# Design review: a nanobody against a tail assembly chaperone

The target is a tail assembly chaperone from a viral metagenome, or possibly one domain of it.

Target sequence: MLKIDLDIELEPLLTVTLGGQEYVVTDIRPQDAMDMSQLTGSDIVKLQELLAKVTGAPAETVGALGLRKTRKLIDAILTAIEEEAKAEAEKAKKGQEVRE

Starting nanobody, numbered sequentially along the chain: QVQLVESGGGLVQAGGSLRLSCTASGRTSSVIAMAWFRQAPGKERDRVSAIQVPRGRTWYHDSVKGRFTISRDNAKNTVYLQMNSLKPEDTAVYYCAAFAPNKRSLHWLTVYWGQGTQVTVSS

Backbone model:
């Protein structure tokens, strides 16, 4: 028996305002994490290209950010992902304890 | 600050199956993604598959799509790679990797590596 729930939507990870427009970050793809692991602060153009993919914002909008705003954006995204990972781990641990 | 231990490698005939496991310990609450890489003799370490920790979104290299499946047991901090329909070109040392944010250096993510487990596929 096939069951599909079309009302389930991914909750946003965070919402960012760039150039007067709002963009919703739903998640970060595992391949984006792997690409990000190869970048340093000196790779700002590549970092901004990755951030455009993650946010859905136009490349020129992200490219217009200064270094400080680029750092704030990536830090916010990483913090949100880390917080969700921690919360998900706590839910899984709580579920295991109930069954035992 | 994250330790990874792989298991499940071995020798298998072409067309066979193996299941690799990788368990993370230490400061695992910061891990946002886990992945499998492989390195054949004389080649660079290549991406095989990856999984996002919070929501479980997966990625597969085209060469393994439909044959390999990555999964994660959230409660045990363990990632698995089910390898089916194995081919001799899958022969390699398979490495588990974990990715965690690093806000205090020029690198945005820290990558932790396991020691690797050998997979050998004979014809």
């Amino acid at each position: 028996m096939l069951k599909i729930d079309l009302d389930i939507e991914l909750e946003p990870l965070l919402t960012v305002t760039l150039g007067g427009q709002e963009y919703v970050v739903t998640d970060i793809r595992p391949q984006d994490a792997m690409d990000m692991s190869q970048l340093t602060g000196s790779d700002i153009v590549k970092l901004q290209e990755l951030l455009a993919k993650v946010t859905g914002a136009p490349a020129e909008t992200v490219g217009a950010l200064g270094l400080r705003k680029t750092r704030k954006l990536i830090d916010a995204i990483l913090t949100a992902i880390e917080e969700e990972a921690k919360a998900e781990a706590e839910k899984a641990k709580k579920g295991q304890e109930v069954r035992e | 600050q994250v330790q990874l231990v792989e298991s499940g490698g071995g020798l298998v005939q072409a067309g066979g199956s193996l299941r690799l496991s990788c368990t993370a310990s230490g400061r695992t609450s910061s891990v946002i993604a886990m992945a499998w890489f492989r390195q054949a003799p004389g080649k660079e370490r290549d991406r095989v598959s990856a999984i996002q920790v919070p929501r479980g979104r997966t990625w597969y290299h085209d060469s393994v799509k439909g044959r390999f499946t990555i999964s994660r047991d959230n409660a045990k901090n363990t990632v698995y790679l089910q390898m089916n329909s194995l081919k001799p070109e899958d022969t390699a040392v398979y490495y588990c990797a974990a990715f965690a944010p690093n806000k205090r250096s020029l690198h945005w993510l820290t990558v932790y590596w396991g020691q690797g487990t050998q997979v050998t596929v004979s014809s």

All structures and binding outcomes here are computed predictions, not measurements.

## Step 1: Glutamine 52 to leucine

In the binder's CDR2, Gln52 hydrogen-bonds to the backbone of target Ile28 and rests against Pro30. Leucine is predicted to enhance affinity and joins the parent sequence. Leu52 packs against Ile28, while binder Val53, Pro54 and Arg55 gain contacts with target Ala85, Ile81 and Leu13, respectively. Nonpolar packing and a better-seated loop probably outweigh the lost hydrogen bond.

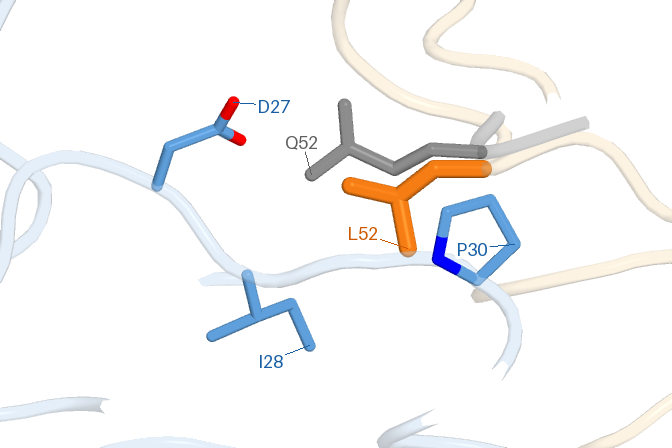
Glutamine 52 (gray) to leucine (orange), with target Asp27, Ile28 and Pro30 (blue). Only one of the repeated predictions is pictured each time, with dashes for its possible hydrogen bonds; only those that persist from model to model count as bonds in the text.

## Step 2: Asparagine 102 to tyrosine

Asn102, in CDR3, has no lasting contact with the target. Relative to the parent sequence, tyrosine makes the modelled interaction neither stronger nor weaker, so asparagine stays. The ring finds no partner either, which likely explains the result.

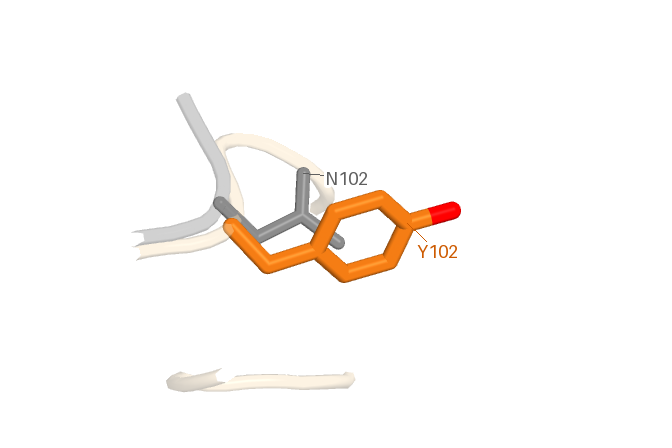
Asparagine 102 to tyrosine, with no target residue close enough to show.

## Step 3: Isoleucine 32 to glutamine

Ile32, in CDR1, lies against target Ile81 and Glu82. With glutamine, the binder is expected to bind far less readily, and the mutation is dropped. Gln32 keeps only Ile81, and hydrogen bonds from binder Arg47 and Arg55 to target Gln38 and Glu88 disappear. A polar amide may be costly to bury beside Ile81.

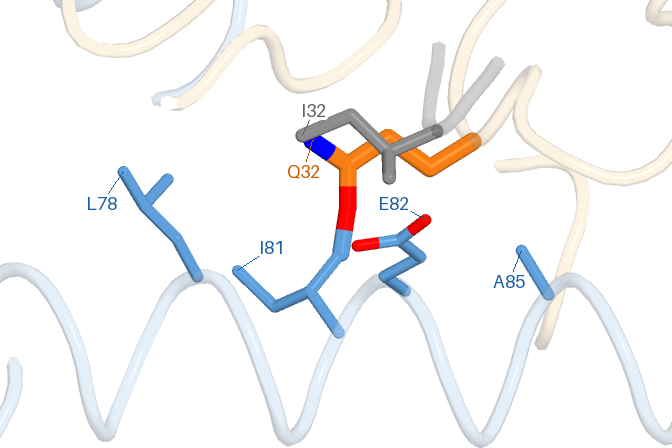
Isoleucine 32 to glutamine, with target Leu78, Ile81, Glu82 and Ala85.

## Step 4: Leucine 52 to isoleucine

Binder Leu52 contacts target Ile28. In the prediction, the isoleucine variant looks like neither a better nor a worse binder, so leucine remains. Ile52 spans target Ile28, Arg29 and Pro30, but the wider contact brings no benefit. Either medium-sized aliphatic side chain seems to suit this site.

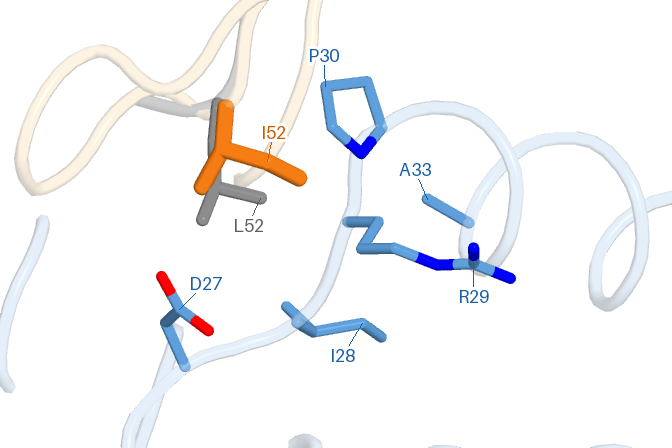
Leucine 52 to isoleucine, with target Ile28, Arg29 and Pro30.

## Step 5: Leucine 52 to phenylalanine

This mutation also replaces the binder leucine beside target Ile28. The model expects binding to fall, and leucine is retained. Phe52 keeps Ile28 and reaches target Ile81, but its rigid ring may be too bulky to sit comfortably between them.

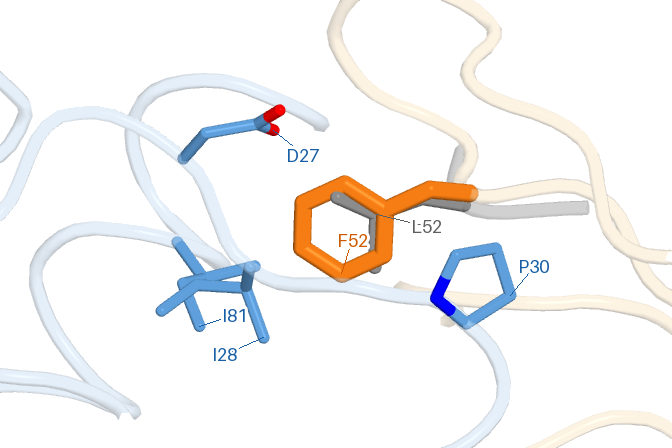
Leucine 52 to phenylalanine, with target Asp27, Ile28, Pro30 and Ile81.

## Step 6: Alanine 50 to asparagine

Ala50, in CDR2, touches target Met34. Asparagine is predicted to reduce affinity sharply and is discarded. Asn50 contacts target Pro30 and Met34, while binder Trp59 loses both and binder Arg47 loses its hydrogen bond to target Gln38. The larger, polar side chain probably crowds a nonpolar patch.

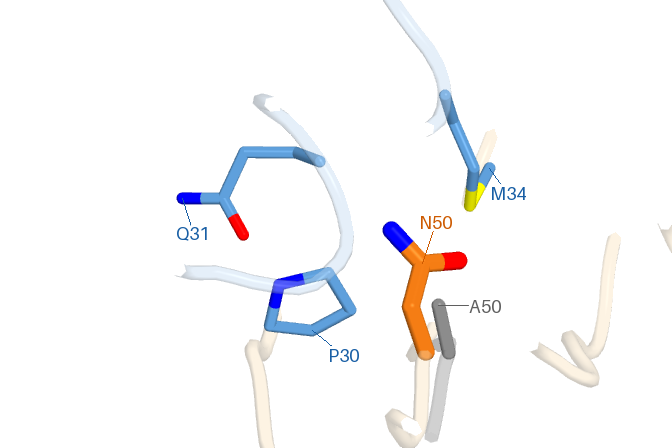
Alanine 50 to asparagine, with target Pro30, Gln31 and Met34.

## Step 7: Isoleucine 51 to phenylalanine

Ile51, in CDR2, only grazes target Pro30. Phenylalanine leaves the computed interaction about as strong as the parent's and is not adopted. Its own contact is equally faint, and binder Arg57 loses its packing against target Arg29. Side chain 51 probably contributes little to the interface.

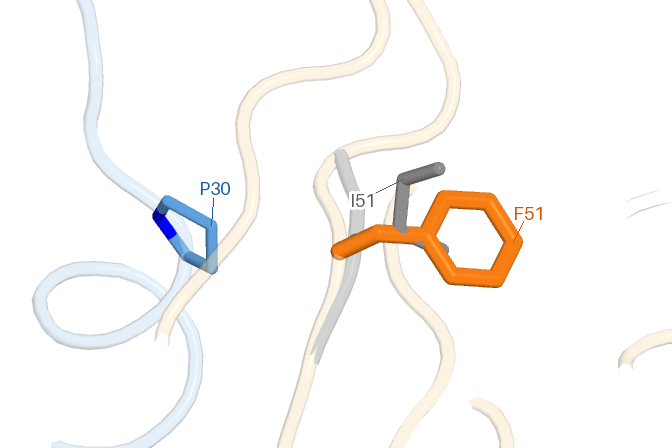
Isoleucine 51 to phenylalanine, with target Pro30.

## Step 8: Asparagine 102 to glutamine

Binder Asn102 still has no consistent partner. With glutamine, the nanobody is expected to bind as before, and the parent sequence stands. Gln102 also stays free, while binder Ser29 loses contact with target Lys86. Together with the tyrosine result, this suggests that position 102 lies outside the binding surface.

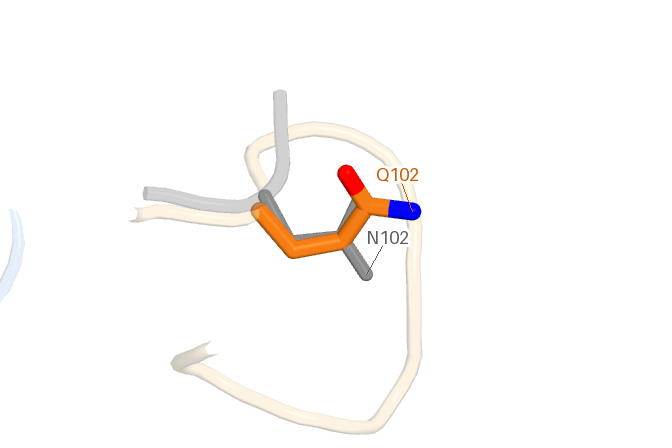
Asparagine 102 to glutamine, with no target residue near enough to draw.

## Step 9: Lysine 103 to leucine

Lys103, in CDR3, forms a salt bridge with target Glu82. The leucine variant looks comparable to the parent in predicted binding, so lysine stays. Leu103 gives up the bridge and leans on target Asp75. The charge pair may be worth little, as is common where water competes for both partners.

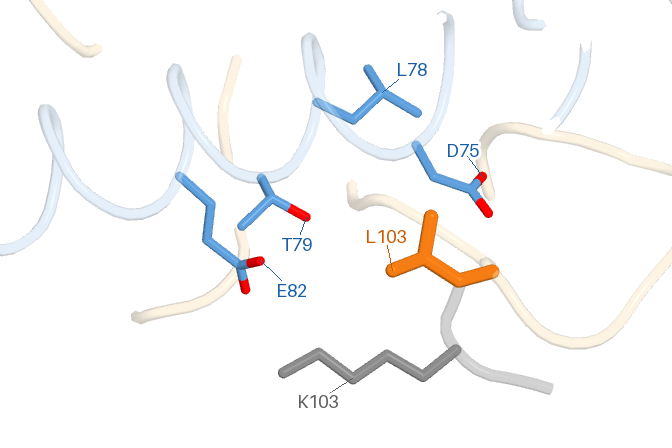
Lysine 103 to leucine, with target Asp75, Leu78, Thr79 and Glu82.

## Step 10: Phenylalanine 99 to arginine

Phe99, in CDR3, covers target Met34 and Ser37. For arginine, the model expects binding to fall steeply, and phenylalanine is kept. Arg99 reaches the same residues, but binder Arg47, Ala50 and Trp59 all lose Met34, even as binder Ala35 gains it. Introducing a charge likely disrupts the nonpolar cluster around this methionine.

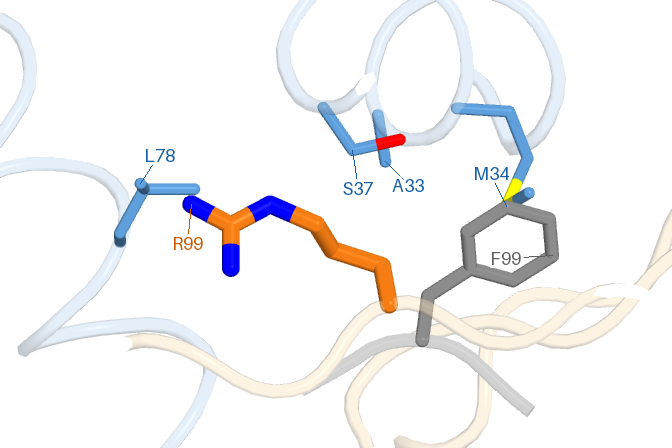
Phenylalanine 99 to arginine, with target Ala33, Met34, Ser37 and Leu78.

## Step 11: Isoleucine 32 to tryptophan

Binder Ile32 sits against target Ile81 and Glu82. Tryptophan is predicted to be affinity-neutral and is not carried forward. Trp32 touches target Ile28, Ala33, Ile81 and Ala85 and hydrogen-bonds to Glu84. Binder Leu52 and Val53 lose Ile28 and Ala85, respectively, so the ring may largely take over packing that its neighbors already supply.

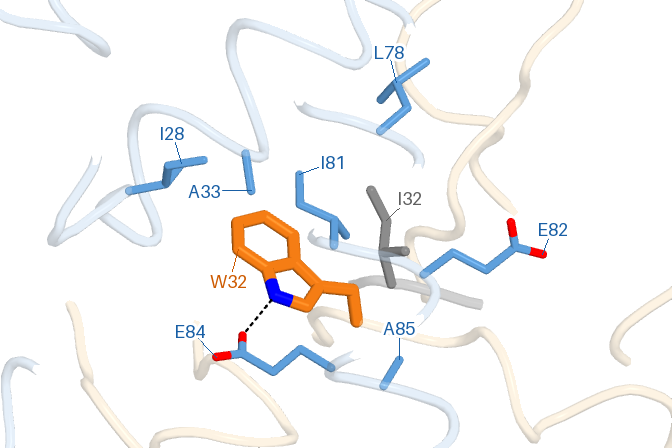
Isoleucine 32 to tryptophan, with target Ile28, Ala33, Ile81, Glu84 and Ala85.

## Step 12: Leucine 109 to tyrosine

Leu109, in CDR3, contacts target Ala33, Met36, Ser37 and Leu78. Relative to the parent sequence, tyrosine makes the modelled interaction stronger, and it is carried forward alongside Leu52.

Tyr109 keeps only Ser37 and Leu78. However, binder Ala33 and Ala35 now meet target Met34, and binder Ala50 meets target Pro30. Some contacts lapse, including that of binder Trp59 with Met34. The benefit may come from reseating the target helix against the small alanines.

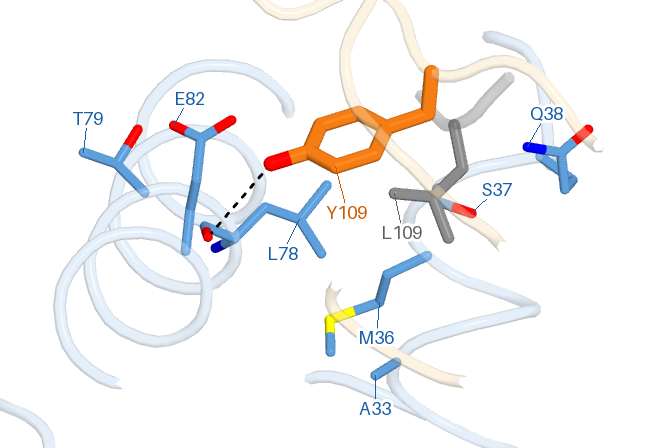
Leucine 109 to tyrosine, with target Ala33, Met36, Ser37 and Leu78.

## Step 13: Leucine 52 to phenylalanine, with Tyr109

In the new parent, Leu52 touches target Ile28 and Pro30. With phenylalanine, the binder is expected to bind much less readily, so leucine stays. The complex cannot be placed reliably, leaving no contacts to interpret, although the result agrees with the size limit suggested by step 5.

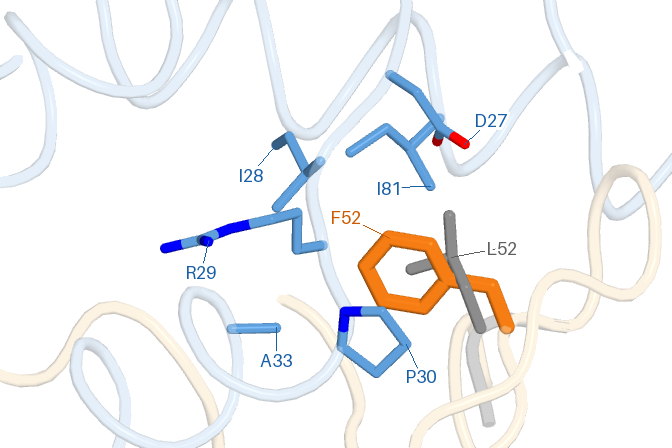
Leucine 52 to phenylalanine, with target Ile28, Arg29, Pro30 and Ile81.

## Step 14: Tryptophan 59 to glutamine

Trp59, in CDR2, rests on target Pro30 and Gln31. The glutamine variant looks no better or worse in predicted binding and is not adopted. Gln59 preserves both contacts, though binder Arg47 loses its salt bridge to target Asp35. An aromatic ring appears unnecessary here in this parent.

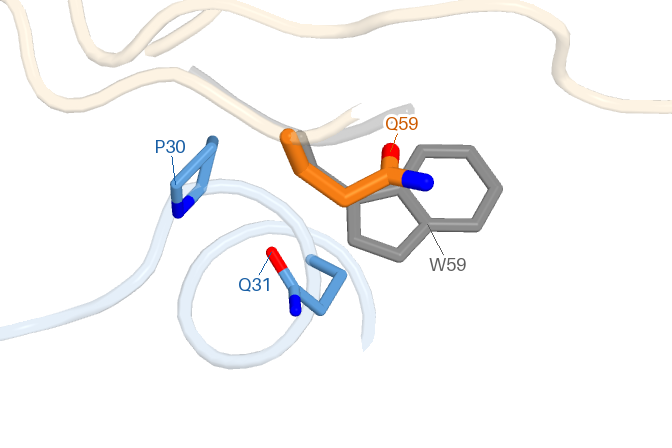
Tryptophan 59 to glutamine, with target Pro30 and Gln31.

## Step 15: Valine 31 to leucine

Val31, in CDR1, has only marginal contact with target Ala85. For leucine, the model expects binding to fall, and valine remains. Leu31 is just as peripheral. Binder Ala33 loses target Met34, while binder Arg47 gains a hydrogen bond to target Gln38. These contacts do not clearly explain the decline.

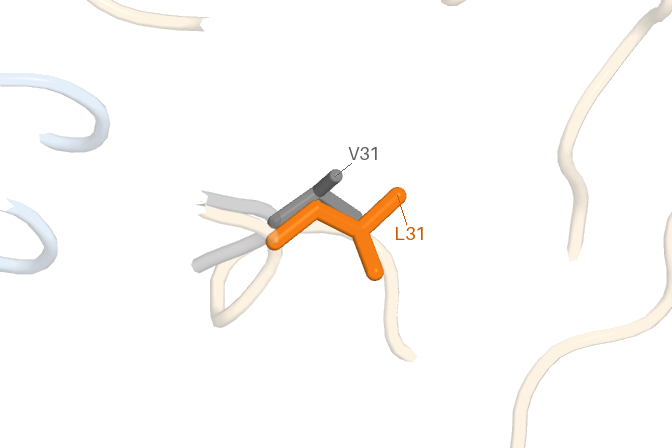
Valine 31 to leucine, with no target residue within drawing range.

## Step 16: Proline 54 to glycine

Pro54, in CDR2, nestles against target Ile81, Glu84 and Ala85. Glycine is predicted to reduce affinity and is set aside. Gly54 hardly reaches this helix, and binder Arg55 loses its backbone hydrogen bond to target Glu88. Removing the ring probably costs both packing and loop rigidity.

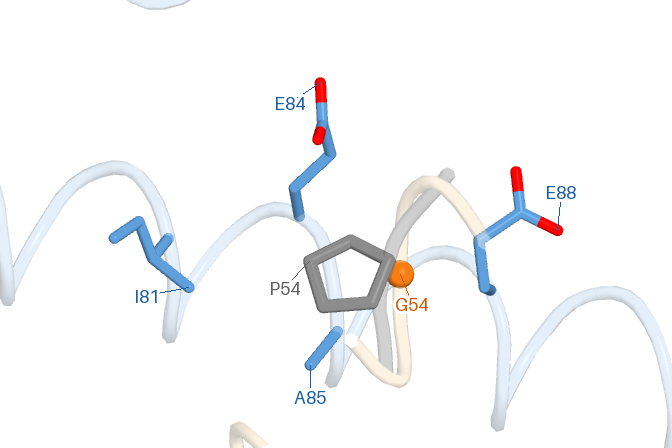
Proline 54 to glycine, with target Ile81, Glu84, Ala85 and Glu88.

## Step 17: Arginine 57 to tryptophan

Arg57, in CDR2, forms a salt bridge with target Asp27 and lies along Arg29 and Pro30. Tryptophan makes the computed interaction far weaker than the parent's, so arginine is retained. Trp57 touches target Asp27 and Ile28, the binder shifts, and its Ala33 and Ala35 lose target Met34. The charge pair likely helps fix the binder's orientation.

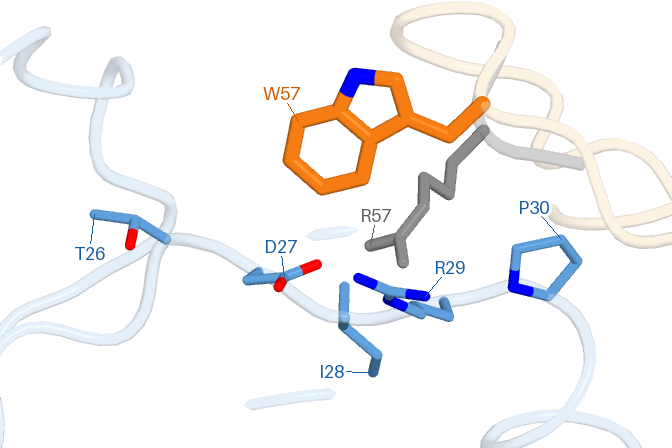
Arginine 57 to tryptophan, with target Asp27, Ile28, Arg29 and Pro30.

## Step 18: Isoleucine 32 to leucine

Binder Ile32 again starts against target Ile81 and Glu82. With leucine, the nanobody is expected to bind far less readily, and the mutation is rejected. No dependable bound arrangement emerges, so contacts offer no explanation. Since these residues are isomers and tryptophan is tolerated in the earlier parent, exact shape may matter more than size.

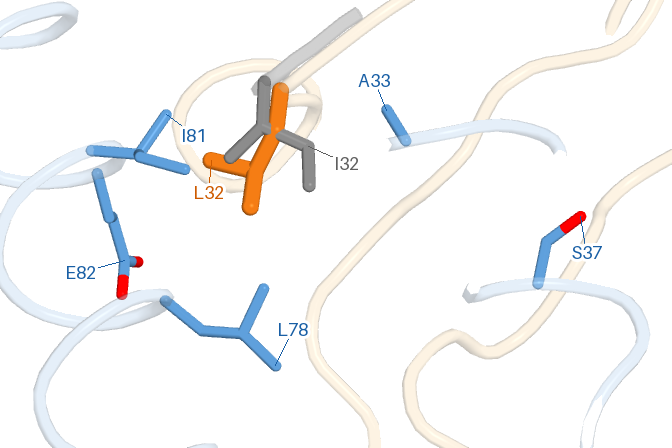
Isoleucine 32 to leucine, with target Leu78, Ile81 and Glu82.

## The resulting design

The best design combines glutamine 52 to leucine with leucine 109 to tyrosine, and is predicted to bind far better than the starting nanobody.

Final sequence: QVQLVESGGGLVQAGGSLRLSCTASGRTSSVIAMAWFRQAPGKERDRVSAILVPRGRTWYHDSVKGRFTISRDNAKNTVYLQMNSLKPEDTAVYYCAAFAPNKRSLHWYTVYWGQGTQVTVSS

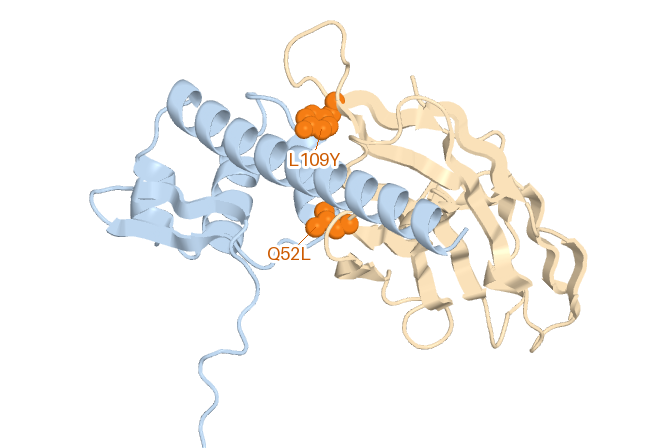
The final complex, with the target pale blue, the binder pale orange, and binder Leu52 and Tyr109 as orange spheres.

## What this target wants

The predictions favor close, largely nonpolar packing around target Pro30 and Met34. Binder Ala33, Ala35, Ala50 and Phe99 surround the methionine, together with Arg47. Nearby, they favor leucine or isoleucine at binder position 52, against target Ile28, and tyrosine over leucine at 109, against target Ser37 and Leu78.

On the target helix bearing Ile81, the predictions favor keeping binder Pro54 and Ile32, with tryptophan a possible alternative at 32. Among salt bridges, binder Arg57 with target Asp27 appears important, whereas those of binder Lys103 and Arg47 seem dispensable. Binder Arg55 pairs with target Glu84 but is untested. Binder positions 51, 59, 102 and 103 tolerate the mutations tried without predicted gain.

The predictions argue against polar or charged replacements at packed binder sites, namely glutamine at 32, asparagine at 50 and arginine at 99. They also disfavor leucine at 31 or 32, phenylalanine at 52, glycine at 54 and tryptophan at 57.